Mutating a nanobody against a Bacillus YbaB/EbfC family protein

The target is a YbaB/EbfC family nucleoid-associated protein from Bacillus.

Target sequence: MNESRFEKLRSDVFSYFNNEEFEPIEVTEKELVTLTIDENFQVKNLSIQANTNSFDIYQLEKGLIVAFNKAVQKVADLHGKRLSETILKNRSN

Starting nanobody binder, numbered sequentially along its chain: QVQLQESGGGLVQAGGSLRLSCAVSGILFGILMMYWYRQAPGKQRELVAIIDPEGNSAYADSAKGRFTISRDNTKNTVYLQMDNLKPEDTAVYYCNALGRRGEYWGQGTQVTVSS

Every structure and binding outcome here is a prediction from computer models of the complex, not a measurement.

What do serine in place of the binder's Ala58 and arginine in place of Asn96 do to the strength of the complex?

Result: They are predicted to weaken it greatly. Ala58 in CDR2 rests against target Arg91, and Asn96 in CDR3 hydrogen-bonds to target Arg10. The variant cannot be placed reliably on the target. An arginine beside Arg10 could bring repulsion and crowding, but neither mutation is tested alone. The starting design remains the running best.

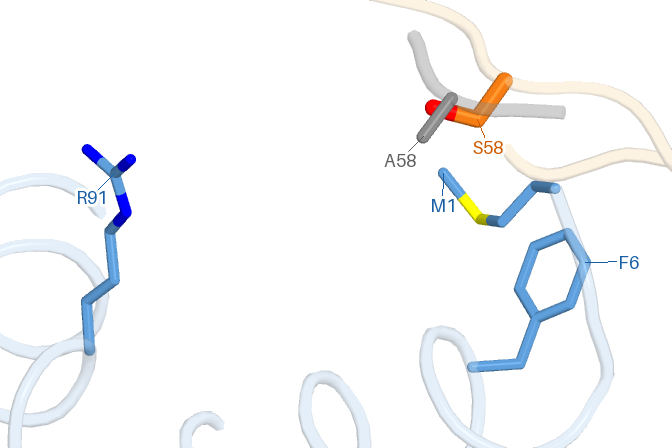
Serine (orange) in place of Ala58 (gray), with target Met1, Phe6 and Arg91 in blue. Here and below, any dashes link polar atoms that lie close in one sampled model; the text follows the consensus of the predictions, so the two can differ.

Does a binder with glutamine in place of Ile31 and leucine in place of both Glu54 and Ala58 outperform the running best?

Result: Yes, it is predicted to bind better. In CDR1, Gln31 keeps contact with target Phe41 and Ala76 but lets go of His79. In CDR2, Leu54 leaves target Gly80, stays against Lys81 and Ser84, and adds a backbone hydrogen bond to Ser84. Leu58 trades target Arg91 for the nonpolar Met1 and Leu88, while binder Tyr59 loses its backbone bond to Met1. Added hydrophobic contact may help, though the credit cannot be divided. All three mutations carry forward.

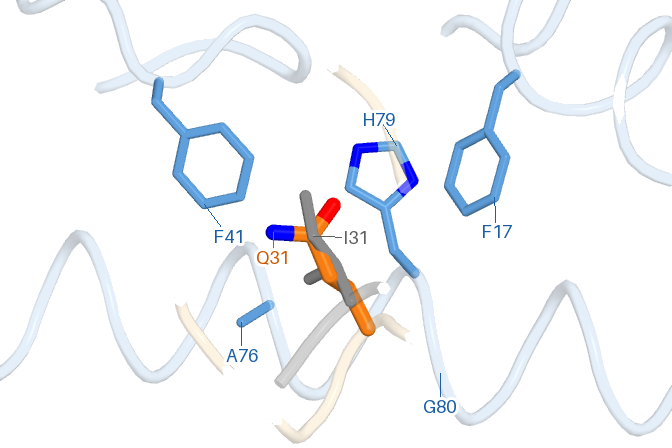
Glutamine in place of Ile31, with target Phe41, Ala76 and His79.

What should we expect from aspartate in place of the binder's Tyr35, histidine in place of Pro53 and phenylalanine in place of Leu54?

Result: Binding is likely much impaired, and the variant is dropped. No trustworthy arrangement of the complex emerges. Beforehand, Tyr35 in CDR1 only grazes target Arg10 and Val13, while Pro53 in CDR2 fits against target Gly80 and Leu83, with Leu54 alongside. Larger rings may not fit against this helix, although the new charge could also contribute.

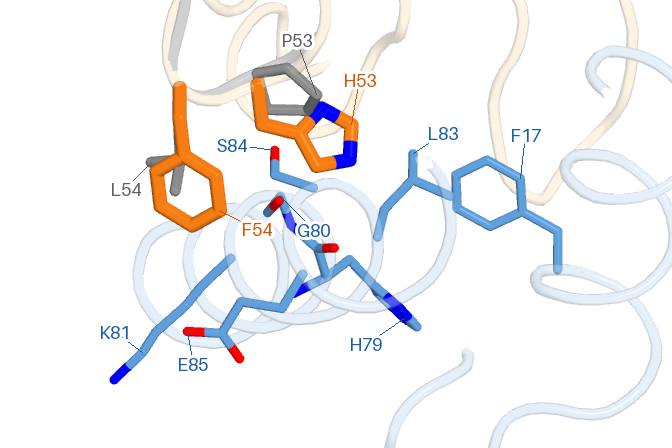
Histidine in place of Pro53 and phenylalanine in place of Leu54, overlaid on the earlier complex near target Gly80, Lys81, Leu83 and Ser84.

Does phenylalanine in place of the binder's Leu58 enhance binding?

Result: Yes, it enhances predicted binding. Leucine touches target Met1 and Leu88; phenylalanine keeps Met1, gives up Leu88 and reaches Leu9, Ile87 and Arg91. The backbone bond between binder Tyr59 and target Met1 also returns. The broad ring seems well suited to bridging nonpolar side chains from both ends of the target chain. Phe58 is kept.

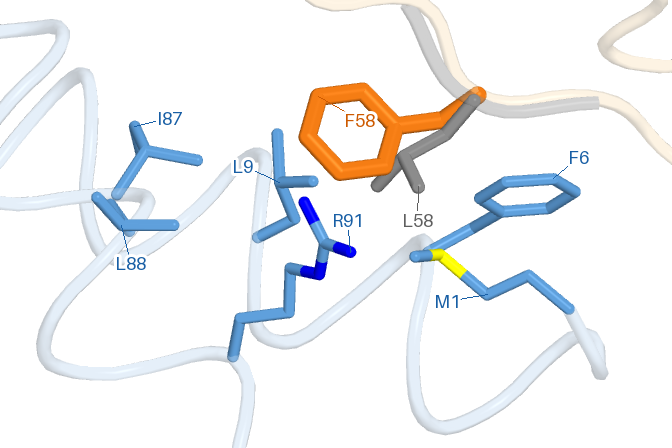
Phenylalanine in place of Leu58, with target Met1, Leu9, Ile87 and Arg91.

Does serine in place of Gly30, in the binder's CDR1, weaken the interaction?

Result: No, the modelled interaction tightens. Glycine, having no side chain, merely brushes target Ala76, Asp77 and Gly80. Serine settles against Asp77 and hydrogen-bonds to its side chain, its backbone and target Gln73. A small hydroxyl group can both donate and accept hydrogen bonds, which probably suits this polar stretch of helix. Ser30 joins the running best.

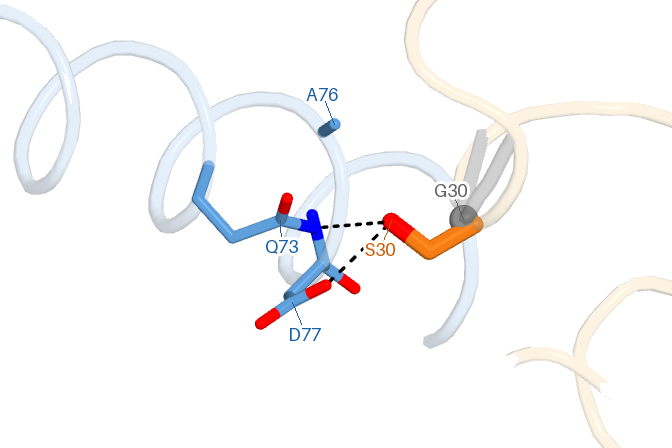
Serine in place of Gly30, with target Gln73, Ala76 and Asp77.

Is binding worse or better with histidine in place of the binder's Ser30 and glutamine in place of Leu54?

Result: Far worse, by prediction, so neither is kept. His30 still hydrogen-bonds to target Gln73 and Asp77, but loses the bond to the Asp77 backbone and shifts its packing to Gln73 and Ala76. Gln54 reproduces leucine's contacts with target Lys81 and Ser84. Histidine's bulk or glutamine's polarity may matter, but these modest contact changes do not explain so large a loss.

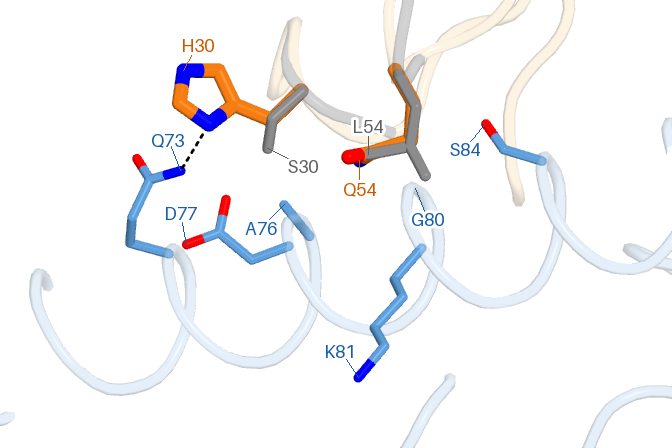
Histidine in place of Ser30 and glutamine in place of Leu54, with target Gln73, Asp77, Lys81 and Ser84.

What does glutamate in place of Ser57, in the binder's CDR2, do to the strength of the complex?

Result: Nothing notable is predicted. Neither serine in the running best nor the new glutamate makes lasting contact with the target, so the added charge presumably has little to act on. Ser57 stays.

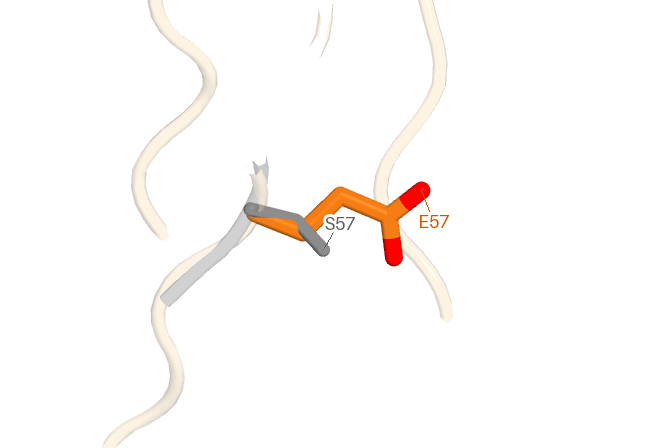
Glutamate in place of Ser57, with no target residue near enough to draw.

Does the variant with threonine in place of the binder's Arg100 outperform the running best?

Result: No, it is predicted to underperform. From CDR3, arginine hydrogen-bonds to target Asn40 and the backbones of Phe17 and Glu20, and lies against Phe17, Glu39, Phe41 and His79. Threonine retains only the packing against Phe17 and Phe41. It is probably too short to reach the polar partners, and it lacks the positive charge. The mutation is discarded.

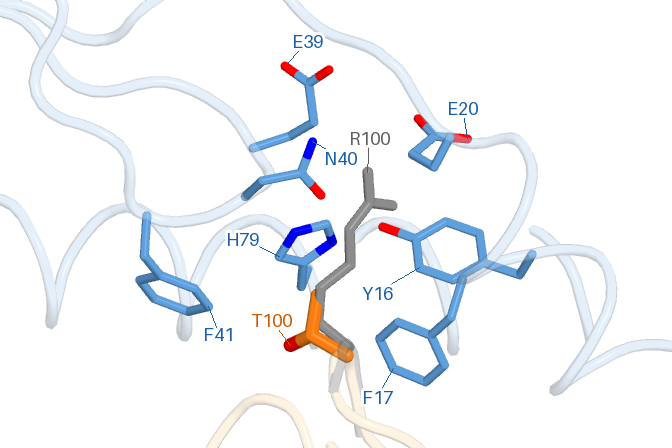
Threonine in place of Arg100, with target Phe17, Glu20, Asn40 and Phe41.

What is the expected outcome of methionine in place of the binder's Phe58?

Result: Binding is likely impaired. Methionine keeps target Met1, Leu9 and Arg91 and adds Leu88, which binder Met33 and Asp52 now touch too. However, binder Tyr59 loses its backbone bond to Met1. A rigid ring may hold this region in place better than a flexible chain, so touching more residues need not help. Phe58 stays.

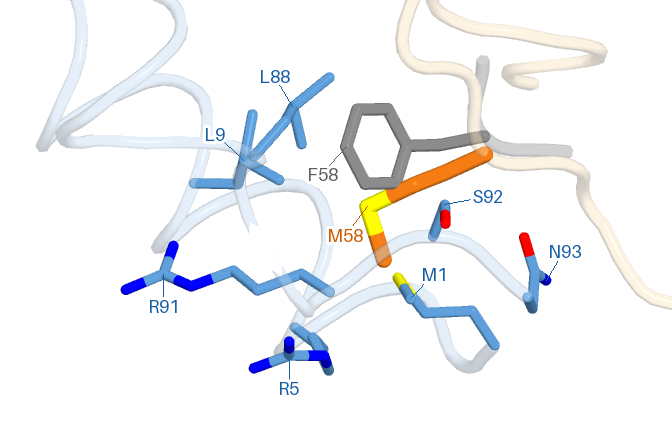
Methionine in place of Phe58, with target Met1, Leu9, Leu88 and Arg91.

Do tyrosine in place of the binder's Pro53, alanine in place of Phe58 and lysine in place of Arg100 enhance binding?

Result: No, they sharply reduce predicted binding and are set aside. Without a dependable model of this complex, we can reason only from the old contacts. Tyrosine may crowd target Gly80 and Leu83, and alanine removes the ring that meets target Met1, Leu9 and Arg91. Lysine preserves arginine's charge, and its own effect cannot be separated.

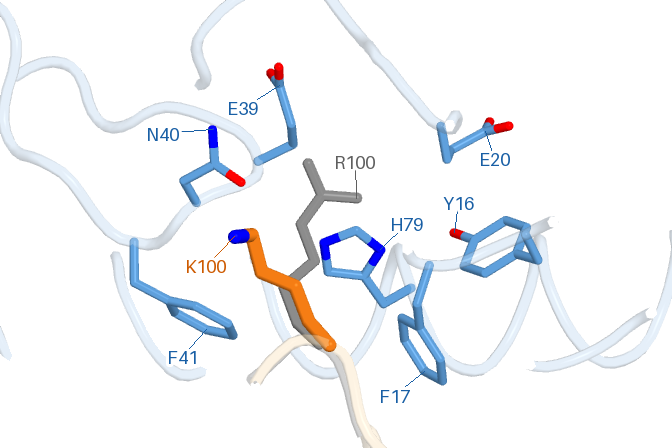
Lysine in place of Arg100, overlaid on the earlier complex near target Phe17, Glu20 and Asn40.

Does serine in place of the binder's Asn96 weaken the interaction?

Result: Yes, the computed interaction weakens. Asparagine hydrogen-bonds to target Arg10, whereas the shorter serine finds no stable partner. The binder's framework Tyr37 loses its own bond to Arg10, and binder Phe58 and Ala60 slip off target Leu9 and Phe6 respectively, although binder Met33 picks up Leu9. Asn96 may hold Arg10 in position for other partners, and it is retained.

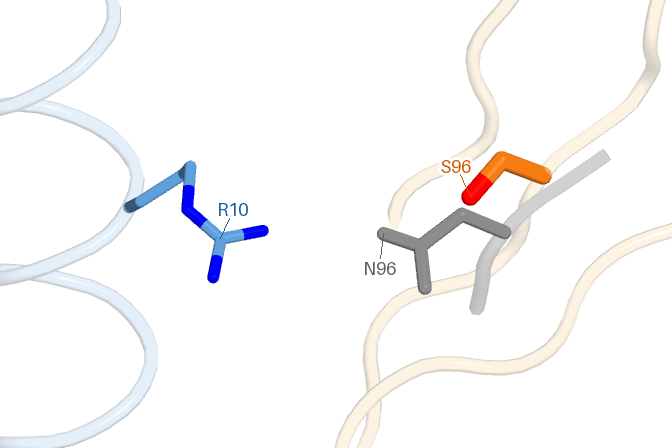
Serine in place of Asn96, with target Arg10.

Is binding worse or better with tyrosine in place of the binder's Asn96?

Result: Worse, in the prediction. Tyrosine does hydrogen-bond to target Arg10, and binder Met33 gains contact with target Ile87. Yet binder Tyr37 loses its bond to Arg10, and binder Leu98 no longer lies against it. The large ring seems to preserve its own bond at its neighbours' expense. Asn96 stays.

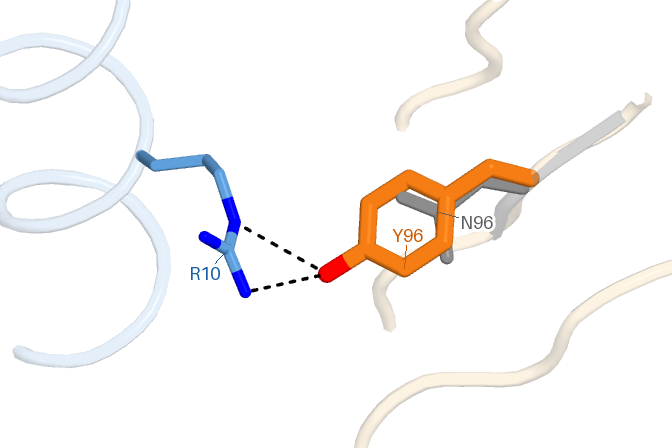
Tyrosine in place of Asn96, with target Arg10.

What do alanine in place of the binder's Tyr35 and glutamine in place of Phe58 do to the strength of the complex?

Result: They weaken it greatly in the model and are dropped. Ala35 gives up tyrosine's faint contacts, and the polar Gln58 keeps target Arg91 but loses Met1 and Leu9. Binder Met33 gains Leu9, but binder Tyr59 and Arg100 lose their bonds to the backbones of target Met1 and Glu20, and binder Ala60 leaves target Phe6. Losing the ring at 58 is a plausible cause, though not an isolated one.

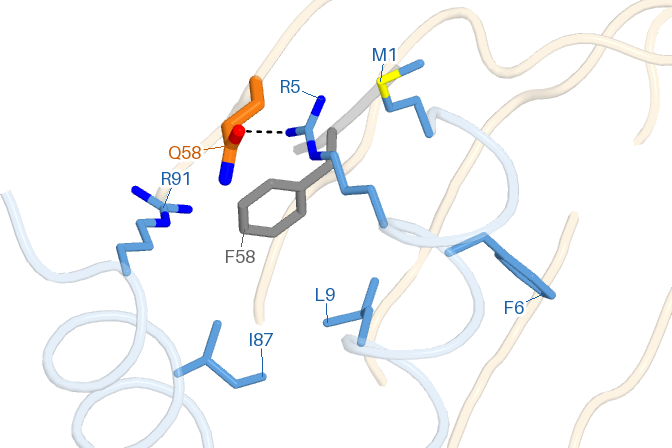
Glutamine in place of Phe58, with target Met1, Leu9 and Arg91.

Does a binder with phenylalanine in place of Met33 and alanine in place of Phe58 outperform the running best?

Result: No, its predicted binding falls far short, and neither mutation is kept. The variant finds no convincing position on the target. Met33 in CDR1 ordinarily lies against target Val13 and Leu83, where a rigid ring might not fit, and alanine is unlikely to span target Met1, Leu9 and Arg91 as Phe58 does. Either or both could be responsible.

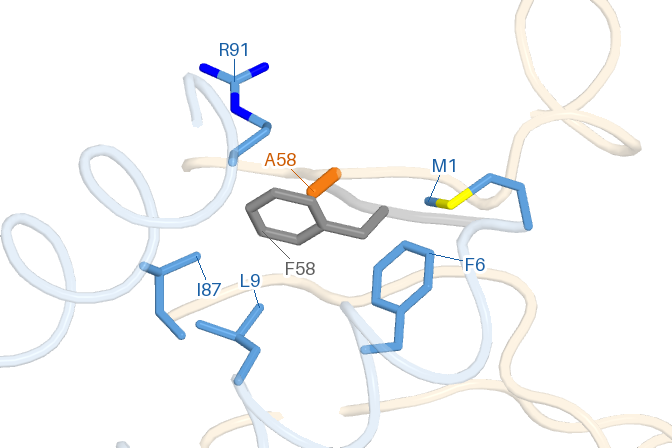
Alanine in place of Phe58, with target Met1, Leu9, Ile87 and Arg91.

What should we expect from valine in place of the binder's Gln31?

Result: Binding is likely severely impaired. Both side chains touch target Ala76, and binder Met33 even gains target Ile87. The loss appears next door, where binder Ser30 gives up its hydrogen bonds to target Gln73 and Asp77. Valine branches close to the backbone and may shift the loop enough to pull the serine away. Gln31 stays.

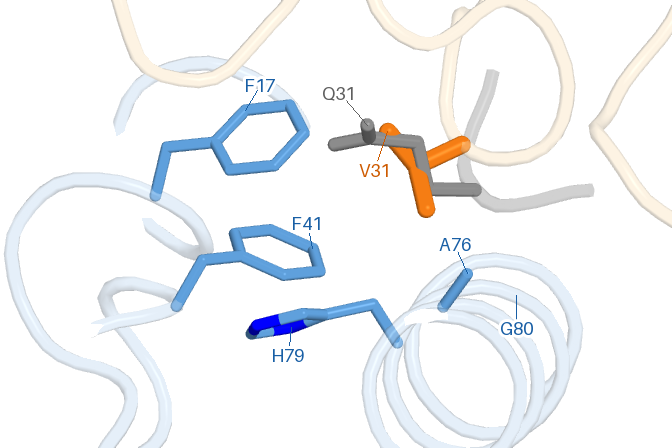
Valine in place of Gln31, with target Phe41, Ala76 and His79.

Does isoleucine in place of the binder's Pro53 enhance binding?

Result: No, it greatly reduces predicted binding. Proline sits against target Gly80 and Leu83, and with isoleucine the complex cannot be modelled with confidence. A glycine lets a partner approach a helix closely, so the compact proline may fit where larger residues cannot, while also fixing the shape of CDR2. Pro53 is retained.

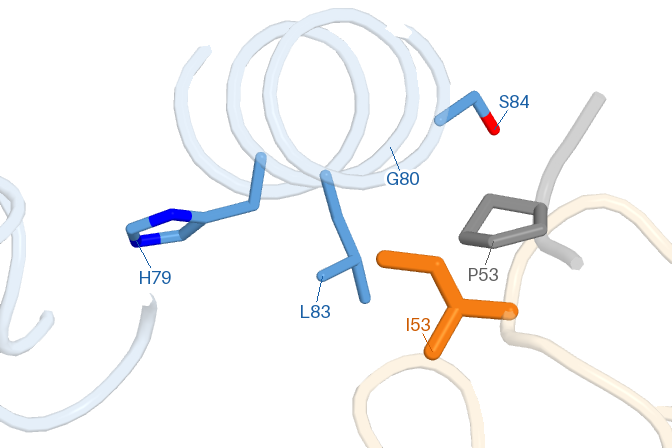
Isoleucine in place of Pro53, with target Gly80 and Leu83.

Do isoleucine in place of the binder's Tyr35 and lysine in place of Arg100 weaken the interaction?

Result: No, the interaction is predicted to tighten. Tyrosine skims target Leu9, Arg10 and Val13, while isoleucine skims only Arg10. Lysine keeps the hydrogen bonds to target Asn40 and the Phe17 backbone and lies against Phe17, Asn40 and Phe41, but gives up Glu20, Glu39 and His79. The contacts do not explain the gain, and neither mutation can claim it alone. Both carry forward.

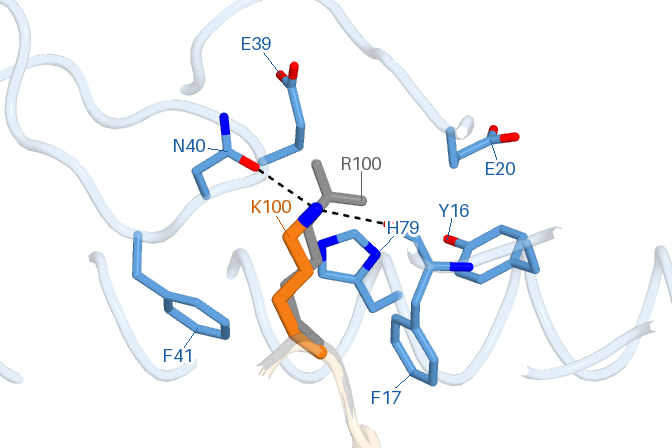
Lysine in place of Arg100, with target Phe17, Asn40 and Phe41.

Is binding worse or better with arginine in place of the binder's Ser30, phenylalanine in place of Leu54 and proline in place of Phe58?

Result: Much worse, as computed, and the variant is discarded. No reliable binding geometry is found. Arginine may be too long for serine's place beside target Gln73 and Asp77, and phenylalanine may crowd target Lys81 and Ser84. Proline removes the aromatic ring and could distort the backbone beside binder Tyr59. Their shares of the loss are unknown.

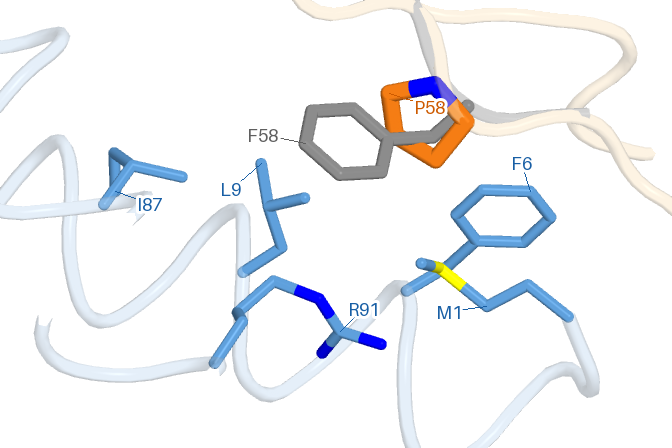
Proline in place of Phe58, overlaid on the earlier complex near target Met1, Leu9, Ile87 and Arg91.

With Ile35 and Lys100 now in the binder, what does serine in place of Asn96 do to the strength of the complex?

Result: It is again predicted to weaken it. Binder positions 96 and 37 both lose their hydrogen bonds to target Arg10, and binder Met33 comes away from target Val13 and Leu83. New contacts from binder Ile35 and Tyr37 to target Phe6 apparently cannot compensate. The repeat supports the idea that Asn96 organizes the contacts around Arg10, and it stays.

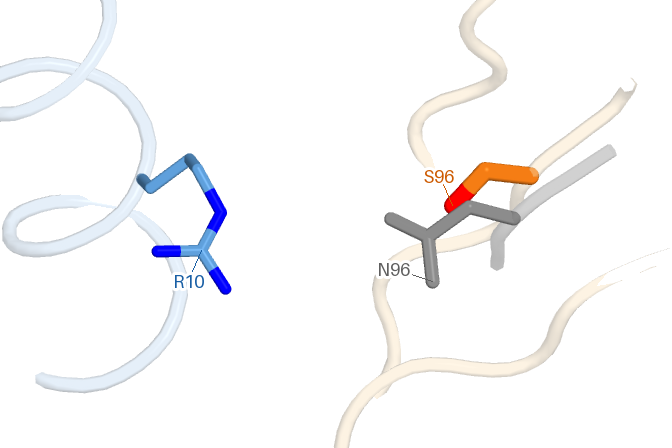
Serine in place of Asn96, beside target Arg10.

The best design overall carries serine in place of Gly30, glutamine in place of Ile31, isoleucine in place of Tyr35, leucine in place of Glu54, phenylalanine in place of Ala58 and lysine in place of Arg100. It is predicted to bind far better than the starting nanobody, with a confidently modelled interface.

Final sequence: QVQLQESGGGLVQAGGSLRLSCAVSGILFSQLMMIWYRQAPGKQRELVAIIDPLGNSFYADSAKGRFTISRDNTKNTVYLQMDNLKPEDTAVYYCNALGKRGEYWGQGTQVTVSS

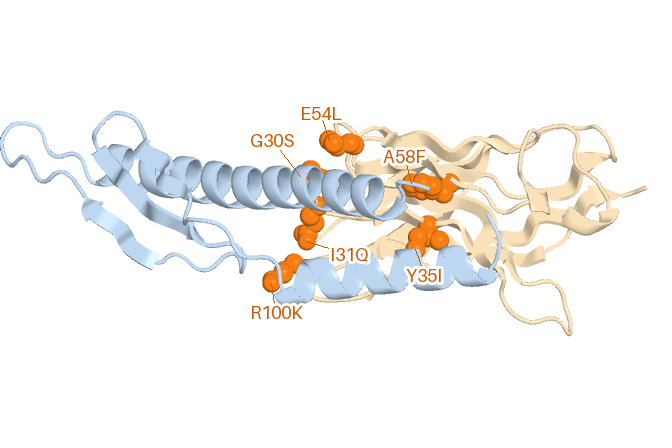
The final complex, with the target in pale blue, the binder in pale orange and side chains that differ from the start as orange spheres.

What, then, does this target want from a binder? On its nonpolar helical surface, the predictions favor phenylalanine at binder position 58, spanning target Met1, Leu9, Ile87 and Arg91, while binder Tyr59 and Asp61 bond to the Met1 backbone. Binder Met33, Leu47, Ile50, Ala60 and Leu98 extend the hydrophobic cover over target Phe6, Val13, Phe14 and Leu83.

Along the target helix from Gln73 to Ser84, they favor a close fit: a small, hydrogen-bonding serine at binder position 30, glutamine beside it at 31 and a compact proline at 53. Leu54 belongs to the best design, though its benefit, like those of Ile35 and Lys100, is never isolated.

Around target Arg10, they favor hydrogen bonds from binder Asn96 and Tyr37, with a salt bridge from Glu103. At binder position 100, they favor a long, positively charged side chain that reaches target Asn40 and the Phe17 backbone.

The mutations to avoid in the binder, according to these predictions, are serine or tyrosine at 96, threonine at 100, valine at 31, bulkier replacements for Pro53 and loss of the aromatic ring at 58. Several of these keep their own contacts while a neighbour loses hydrogen bonds, so each mutation is best judged across the whole interface.